# Designing a minibinder for a DjlA N-terminal domain protein

The target was the co-chaperone DjlA N-terminal domain-containing protein from Alphaproteobacteria.

Target sequence: MINRIKALFAAPQGVAPEADKTAHSVDELHLAAAALLVEAAHLDESYDEVERQAVAQAISHEFKLSDEECETLLQQAEAAQHEATDLYRFIRKFDSNFGHEERLRLIEMLWQVVYSDGELHPYESNLIQRIAGMLHVTDRERAEARQRVLAAS

Starting binder: MTQEEREEKEFKKHQKKMRIILMILLTALSSAGASPSELVEFAEEFMRFTMRLFKFYILERRAAAQ

Folding the sequences together gives this model.
């Protein structure tokens, strides 16, 4: 698992799910990479102090971070992974009791809220992306819901 | 406006949006069969999660600024 994560750093096209350079910064790339590394380590069921240090070294090397910056980023990625897992245990109730059309309508309502003041922040888009993933809403469906909200504005 | 004043205004906007999103999610979870205690637990976890996302965004933005 950790070797696949290191391959992400060796192949730049594998570290950024988005190509938009004007709405997203390198800092979002750092968070995404750290979250992927922590998530991958947890899936291996081998996440311990040795593997944590390996993740920390990979992040520090690739992003040229101080020890403190790296520790902060890693702690935030670990907390985000844990909290996403916690949210999923509740969102799983939609799996058997919430049809796909209702999920799409839910995602559309979330887009309506984040655009309510005319501004979209990168962390708001990230939140909707995570919720949509937990609801099994595709990237295309999420984008179409966003466009419907923008068109109705 | 100082950097701190801009961040506080931004935080208040974030909190308002997240509370509205929480209400939407709680309504949907209730319709999907979540119990009142599950709704309370979700609300606590959701607000903690979104707070961490906002704090991380601010920290990364500060790190990029000189």
């Amino acid at each position: 698992m950790i070797n696949r994560i290191k391959a992400l750093f060796a192949a730049p096209q594998g570290v950024a799910p988005e190509a938009d350079k004007t709405a997203h910064s390198v800092d979002e790339l750092h968070l995404a990479a750290a979250a992927l590394l922590v998530e991958a380590a947890h899936l291996d069921e081998s996440y311990d102090e040795v593997e944590r240090q390996a993740v920390a070294q990979a992040i520090s090397h690739e992003f040229k971070l101080s020890d403190e910056e790296c520790e902060t980023l890693l702690q935030q990625a670990e907390a985000a992974q844990h909290e996403a897992t916690d949210l999923y245990r509740f969102i799983r109730k939609f799996d058997s009791n919430f049809g796909h059309e209702e999920r799409l309508r839910l995602i559309e309502m979330l887009w309506q809220v984040v655009y309510s003041d005319g501004e979209l922040h990168p962390y708001e888009s990230n939140l909707i992306q995570r919720i949509a993933g937990m609801l099994h809403v595709t990237d295309r469906e999420r984008a179409e819901a966003r466009q419907r909200v923008l068109a109705a504005s | 406006m100082t950097q701190e004043e801009r961040e506080e205004k931004e935080f208040k906007k974030h909190q308002k949006k997240m509370r509205i999103i929480l209400m939407i999610l709680l309504t949907a979870l209730s319709s999907a069969g979540a119990s009142p205690s599950e709704l309370v637990e979700f609300a606590e976890e959701f607000m903690r999660f979104t707070m961490r996302l906002f704090k991380f965004y601010i920290l990364e933005r500060r790190a990029a600024a000189q």

All structures and binding outcomes described here were computed rather than measured.

## The first helix and the target's aromatic cluster

The first candidate, K13R/L29F, was predicted to benefit binding. In the binder's first helix, Leu29 had touched only target Phe94, whereas Phe29 also reached Phe90, Ile91 and Phe98, plausibly because a ring fills this nonpolar cluster better. Binder Arg13 kept the lysine's salt bridge to target Glu119, adding another to Asp117 and a hydrogen bond to His121. The pose shifted, and either edit could explain the gain. Both were carried into the template, the best design so far.

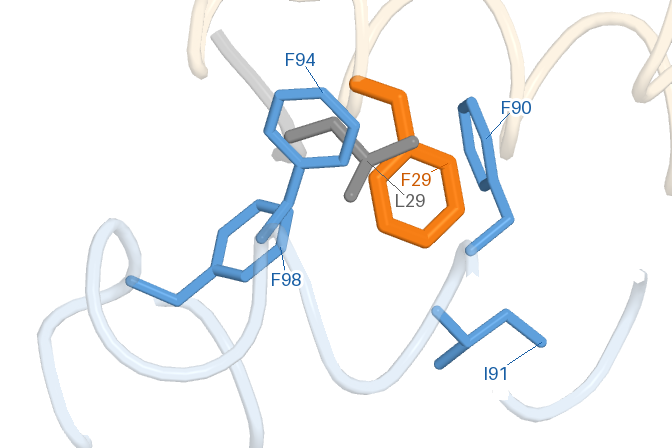
L29F beside target Phe90, Ile91, Phe94 and Phe98, with the old side chain gray, the new one orange and target residues blue. Throughout, dashed lines are the polar contacts of just the one model drawn; some don't hold up in repeat predictions, and the text doesn't count them.

## Along the second helix

With Y57F/L59A, the binder likely ranked below the template. Binder Phe57 kept the tyrosine's contacts with target Pro122 and Tyr123 and added Asn126. Binder Leu59 had grazed target Leu29, while Ala59 rested against target Glu28. These contacts did not explain the decline.

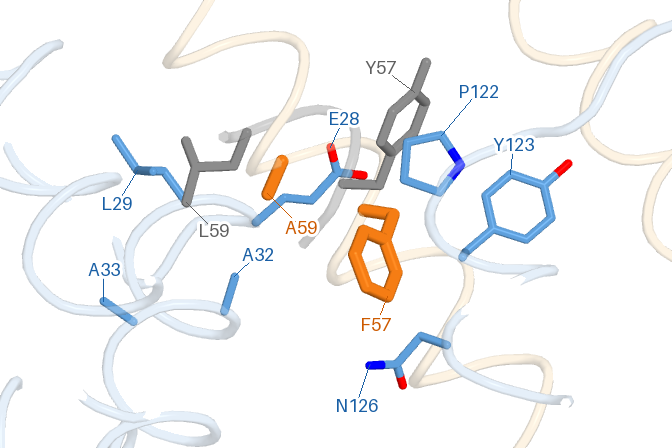
Y57F/L59A with target Glu28, Leu29, Pro122, Tyr123 and Asn126.

With E38D/L59A, the binder was expected to bind less tightly. The shorter Asp38 preserved the salt bridge to target Lys93 and touched Phe90, while binder Ala59 again met target Glu28. Suspicion fell on L59A, shared with the previous candidate, but it was never tested alone.

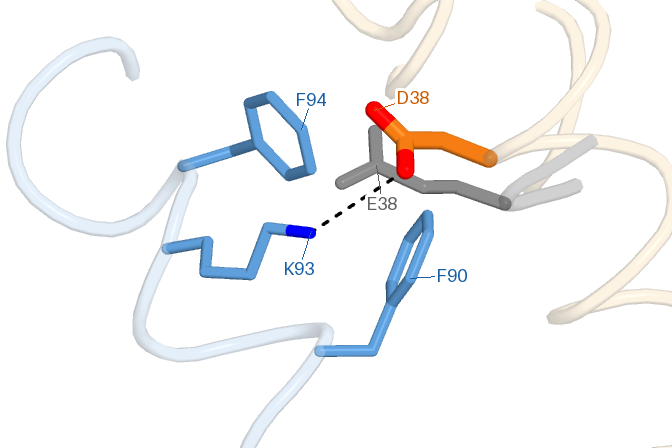
E38D with target Phe90, Lys93 and Phe94.

## The hydrophobic face across both helices

F29K/E45D was predicted to be strongly detrimental to binding, and no reliable pose emerged. Binder Glu45 had lain near the like charge of target Asp86, and aspartate retained that charge. Lysine replaced the binder's Phe29 ring, probably asking a nonpolar cluster to accept a charge that prefers water.

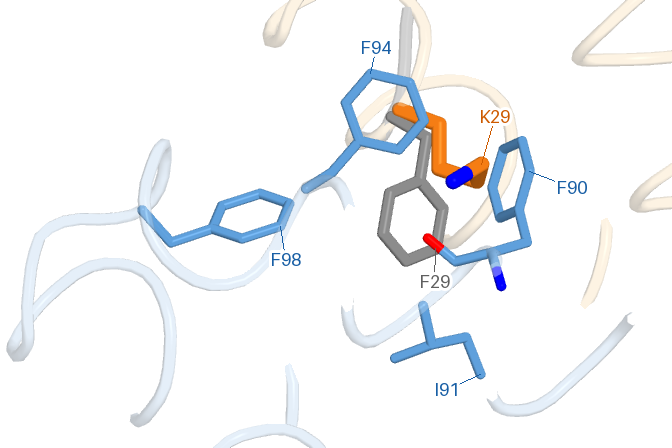
F29K laid onto the earlier pose, with target Phe90, Ile91, Phe94 and Phe98.

F42M/F46Y likely placed the binder below the template. In the second helix, Phe42 had contacted target Leu87, Phe90 and Ile91; in the shifted pose, Met42 kept only Phe90. Binder position 46 made glancing contacts before and after, so the loss of the broad ring at 42 seemed the likelier cause.

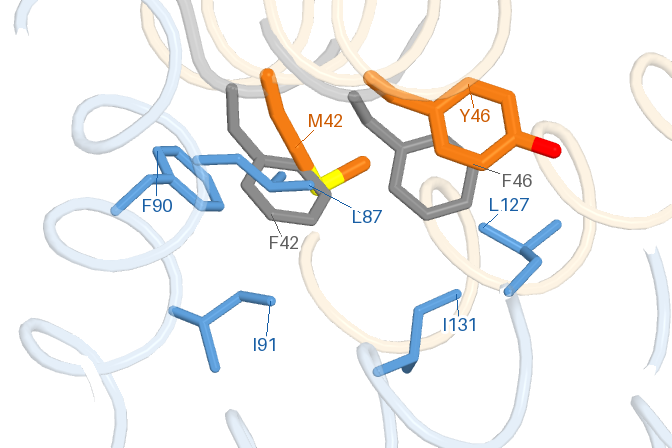
F42M/F46Y with target Leu87, Phe90, Ile91, Leu127 and Ile131.

With F29Y/F42V, much weaker binding was expected. Binder Tyr29 retained the phenylalanine's partners, but Val42 reached only target Phe90, and the pose moved. A hydroxyl in nonpolar surroundings, a gap left by the small valine, or both could have been responsible.

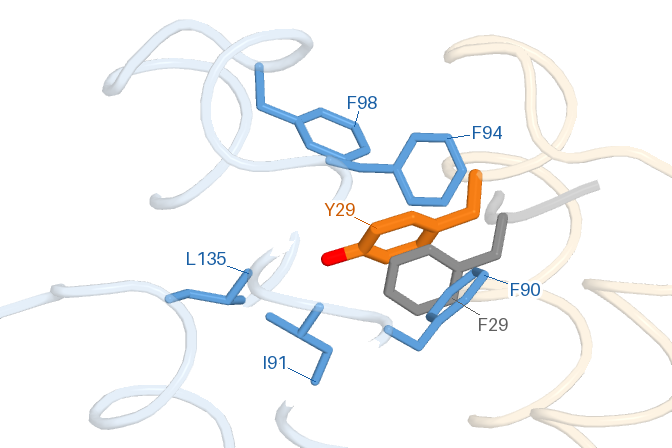
F29Y with target Phe90, Ile91, Phe94, Phe98 and Leu135.

The predicted effect of F42Y/F56L was markedly harmful. Binder Tyr42 held target Leu87 and Phe90 but lost Ile91 as the pose changed, perhaps because its hydroxyl fitted poorly. Farther along the helix, binder Phe56 had brushed target Ala32, whereas Leu56 found no lasting partner.

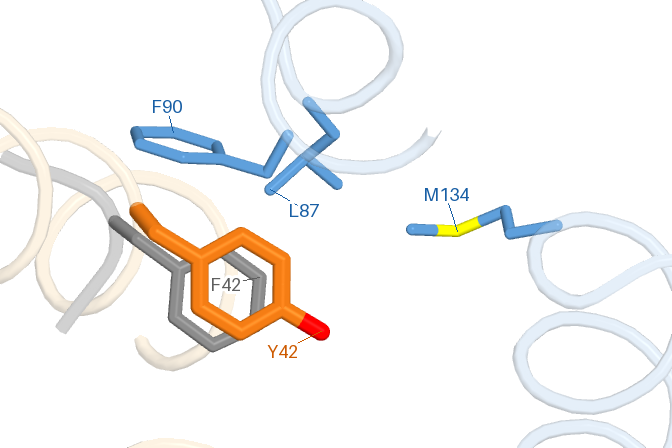
F42Y with target Leu87, Phe90 and Met134, the old binder laid onto the new pose.

The I21A/F49R candidate probably ranked beneath the template. In the first helix, Ala21 only skimmed target Leu110 and Val113, against which Ile21 had packed. In the second, Phe49 had contacted target Ala84, Leu87, Leu127 and Arg130. In a shifted pose, Arg49 gained a salt bridge to target Glu39 and a hydrogen bond to Tyr88, but left Leu127 and sat near the like charge of Arg130. The polar gains apparently did not repay the lost packing.

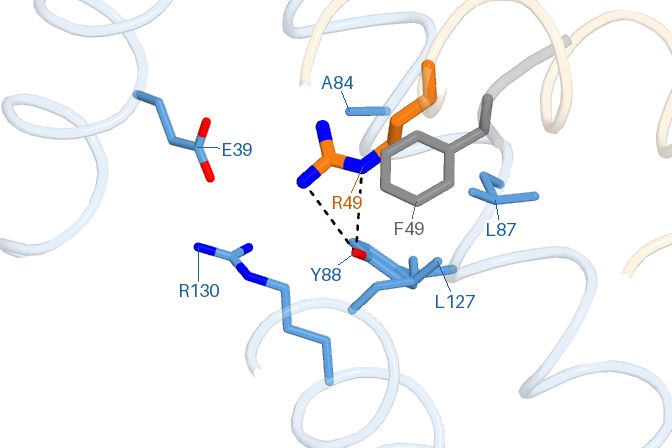
F49R with target Glu39, Ala84, Leu87, Tyr88, Leu127 and Arg130.

With F42Y/R48L, the binder was expected to bind far less tightly and could not be placed with confidence. Binder Arg48 had made only a marginal contact with target Glu83. A second setback involving Tyr42 suggested, without isolating it, that a hydroxyl was unwelcome there.

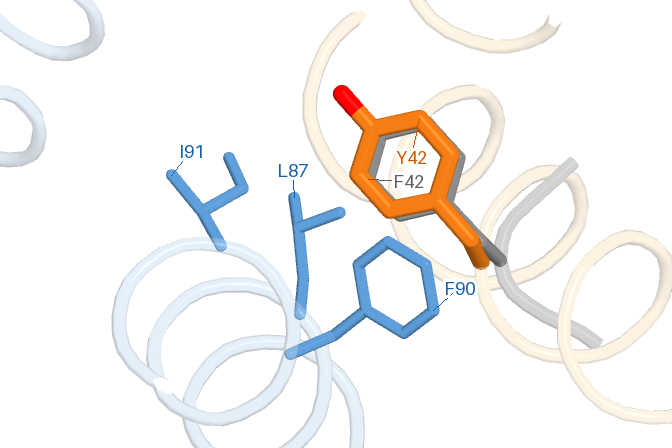
F42Y laid onto the earlier pose, with target Leu87, Phe90 and Ile91.

F42Q/F54L was computed to be very damaging to binding and gave no dependable pose. The binder lost the Phe42 ring from target Leu87, Phe90 and Ile91, and the Phe54 ring from target Tyr123. Polar glutamine was presumably a poor match for the first of these surfaces.

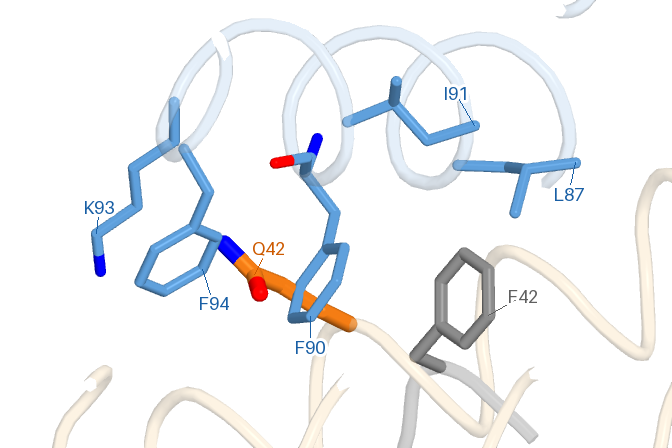
F42Q laid onto the earlier pose, with target Leu87, Phe90, Ile91 and Phe94.

With I21Y/E45I, the binder likely fell far below the template, again without a trustworthy pose. Ile45 removed a negative charge beside target Asp86, which in principle should help. A rigid tyrosine may have been too bulky where binder Ile21 had met target Leu110 and Val113.

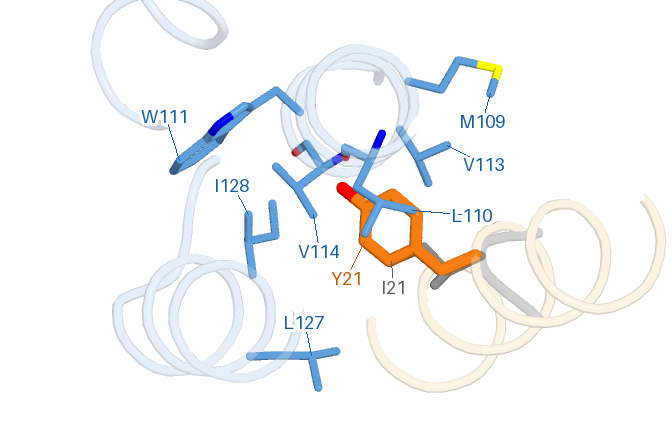
I21Y laid onto the earlier pose, with target Leu110, Val113, Val114, Leu127 and Ile128.

F29W/E38F was expected to loosen binding greatly. Binder Trp29 kept target Ile91, Phe94 and Phe98 but lost Phe90. Binder Phe38 lay against target Phe90 and Lys93, giving up the glutamate's salt bridge. An oversized ring or the missing charge pair could have outweighed the new packing.

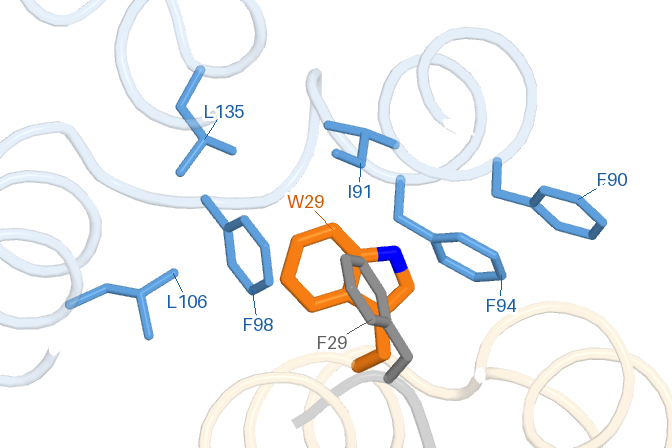
F29W with target Phe90, Ile91, Phe94, Phe98 and Leu106.

## The rim and adjoining patches

F54V/R62L was predicted to be highly detrimental. Late in the second helix, Val54 still touched target Tyr123, as Phe54 had, and binder position 62 had no stable partner in either form. The pose shifted and valine may have covered the target ring less well, but the contacts left the size of the loss unexplained.

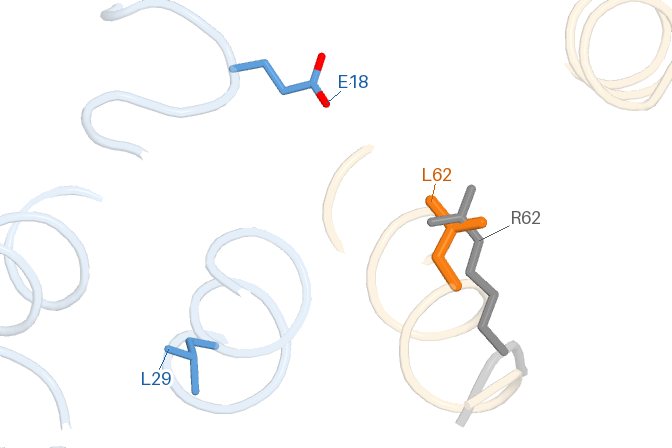
R62L with target Glu18 and Leu29.

E10T/F29V likely left the binder far behind the template. Early in the first helix, Thr10 scarcely reached target His121, on which Glu10 had rested. In an altered pose, binder Val29 retained only Phe94 of the target's cluster, consistent with a side chain too short to span it.

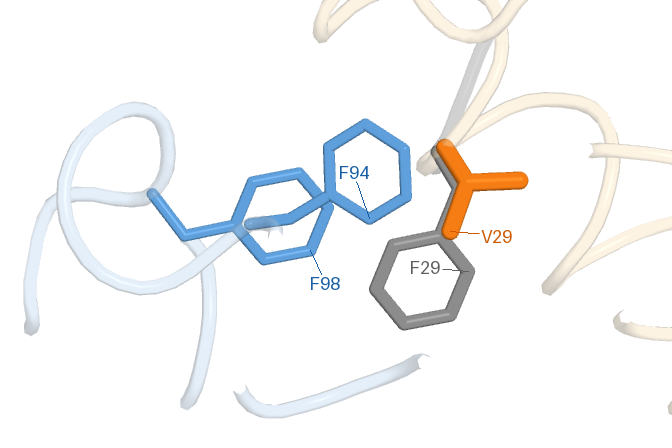
F29V with target Phe94 and Phe98, the old binder laid onto the new pose.

With A32N/F56I, the binder was expected to bind more tightly. At the end of the first helix, Asn32 gave up the alanine's contact with target Phe94, kept Phe98 and the backbone hydrogen bond to Asn97, and added a hydrogen bond to Glu102. As the pose shifted, binder Ile56 settled against target Leu31 and Gln76, whereas Phe56 had hardly engaged the target. Both the polar bond and the closer packing may have helped, and this candidate became the template.

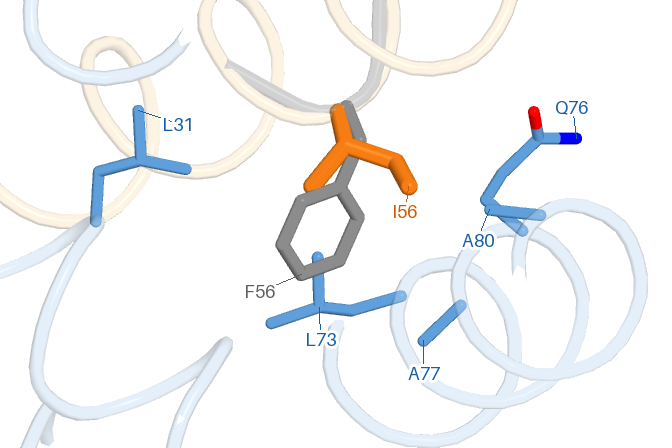
F56I with target Leu31, Leu73, Gln76 and Ala80, the old binder laid onto the new pose.

## Around target Val113 and Leu127

For binding, I20L/T50Y was predicted to be severely unfavorable. Binder Leu20 touched target Val113, just as Ile20 had. Binder Thr50 had sat against target Leu127, but Tyr50 met Tyr123 instead, and binder Phe49 lost target Ala80. The larger side chain may have disturbed the packing around it.

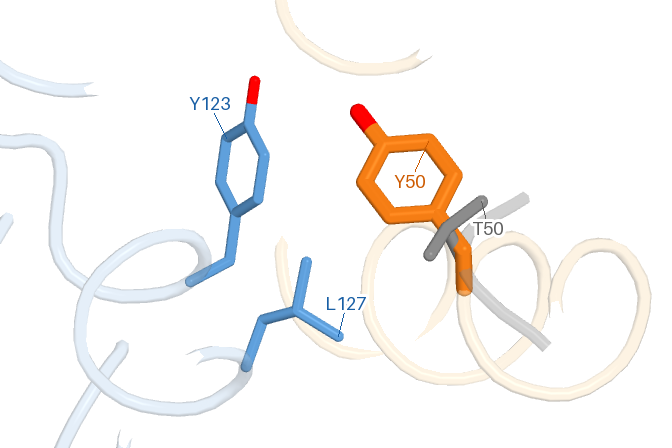
T50Y with target Tyr123 and Leu127.

With I21M/E45I, the binder likely ranked above the template. Met21 kept the isoleucine's contacts with target Leu110 and Val113 and extended to Val114, Leu127 and Ile128. Binder Ile45 packed against target Asp86 and Leu87, which Glu45 had only grazed, and removed a like charge. E45I had also accompanied I21Y, so flexible methionine appeared to fit where tyrosine did not, although the templates differed. Both edits were kept.

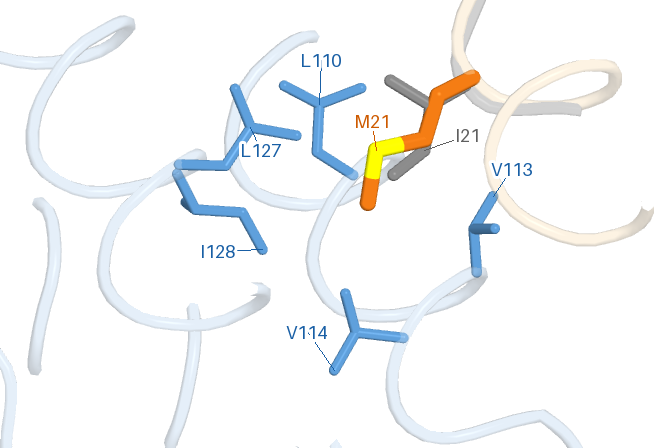
I21M with target Leu110, Val113, Val114, Leu127 and Ile128.

## The whole interface

The best design carried K13R/I21M/L29F/A32N/E45I/F56I and was predicted to bind far better than the starting binder.

Final binder: MTQEEREEKEFKRHQKKMRIMLMILLTAFSSNGASPSELVEFAEIFMRFTMRLFKIYILERRAAAQ

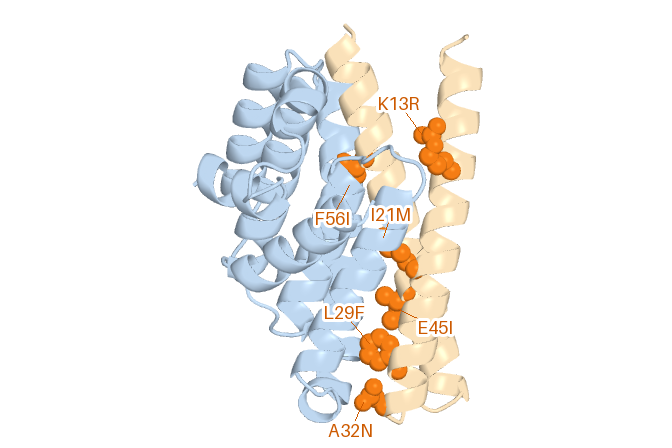
The final complex, with the target pale blue, the binder pale orange and side chains that differ from the start as orange spheres.

The predictions favored a nonpolar center with closely matched side chains: binder Phe29 in the cluster around target Phe94, Phe42 against target Leu87 and Phe90, Phe49 across target Leu87 and Leu127, and a flexible Met21 between target Leu110 and Ile128. Binder Ile45 and Ile56 extended this packing, while Phe54 and Tyr57 covered target Tyr123.

At the edges, they favored complementary polar groups: binder Arg13 and Lys17 facing the acidic patch of target Asp117, Glu119 and Glu124, binder Glu38 and Glu41 facing target Lys93, and binder Asn32 bonded to target Glu102.

Because edits came in pairs, individual preferences remained inferences. The predictions argued against polar, charged or undersized replacements in the center, against shortening binder Phe54 or Leu59, and against excess bulk such as tyrosine at binder positions 21 and 50 or tryptophan at 29.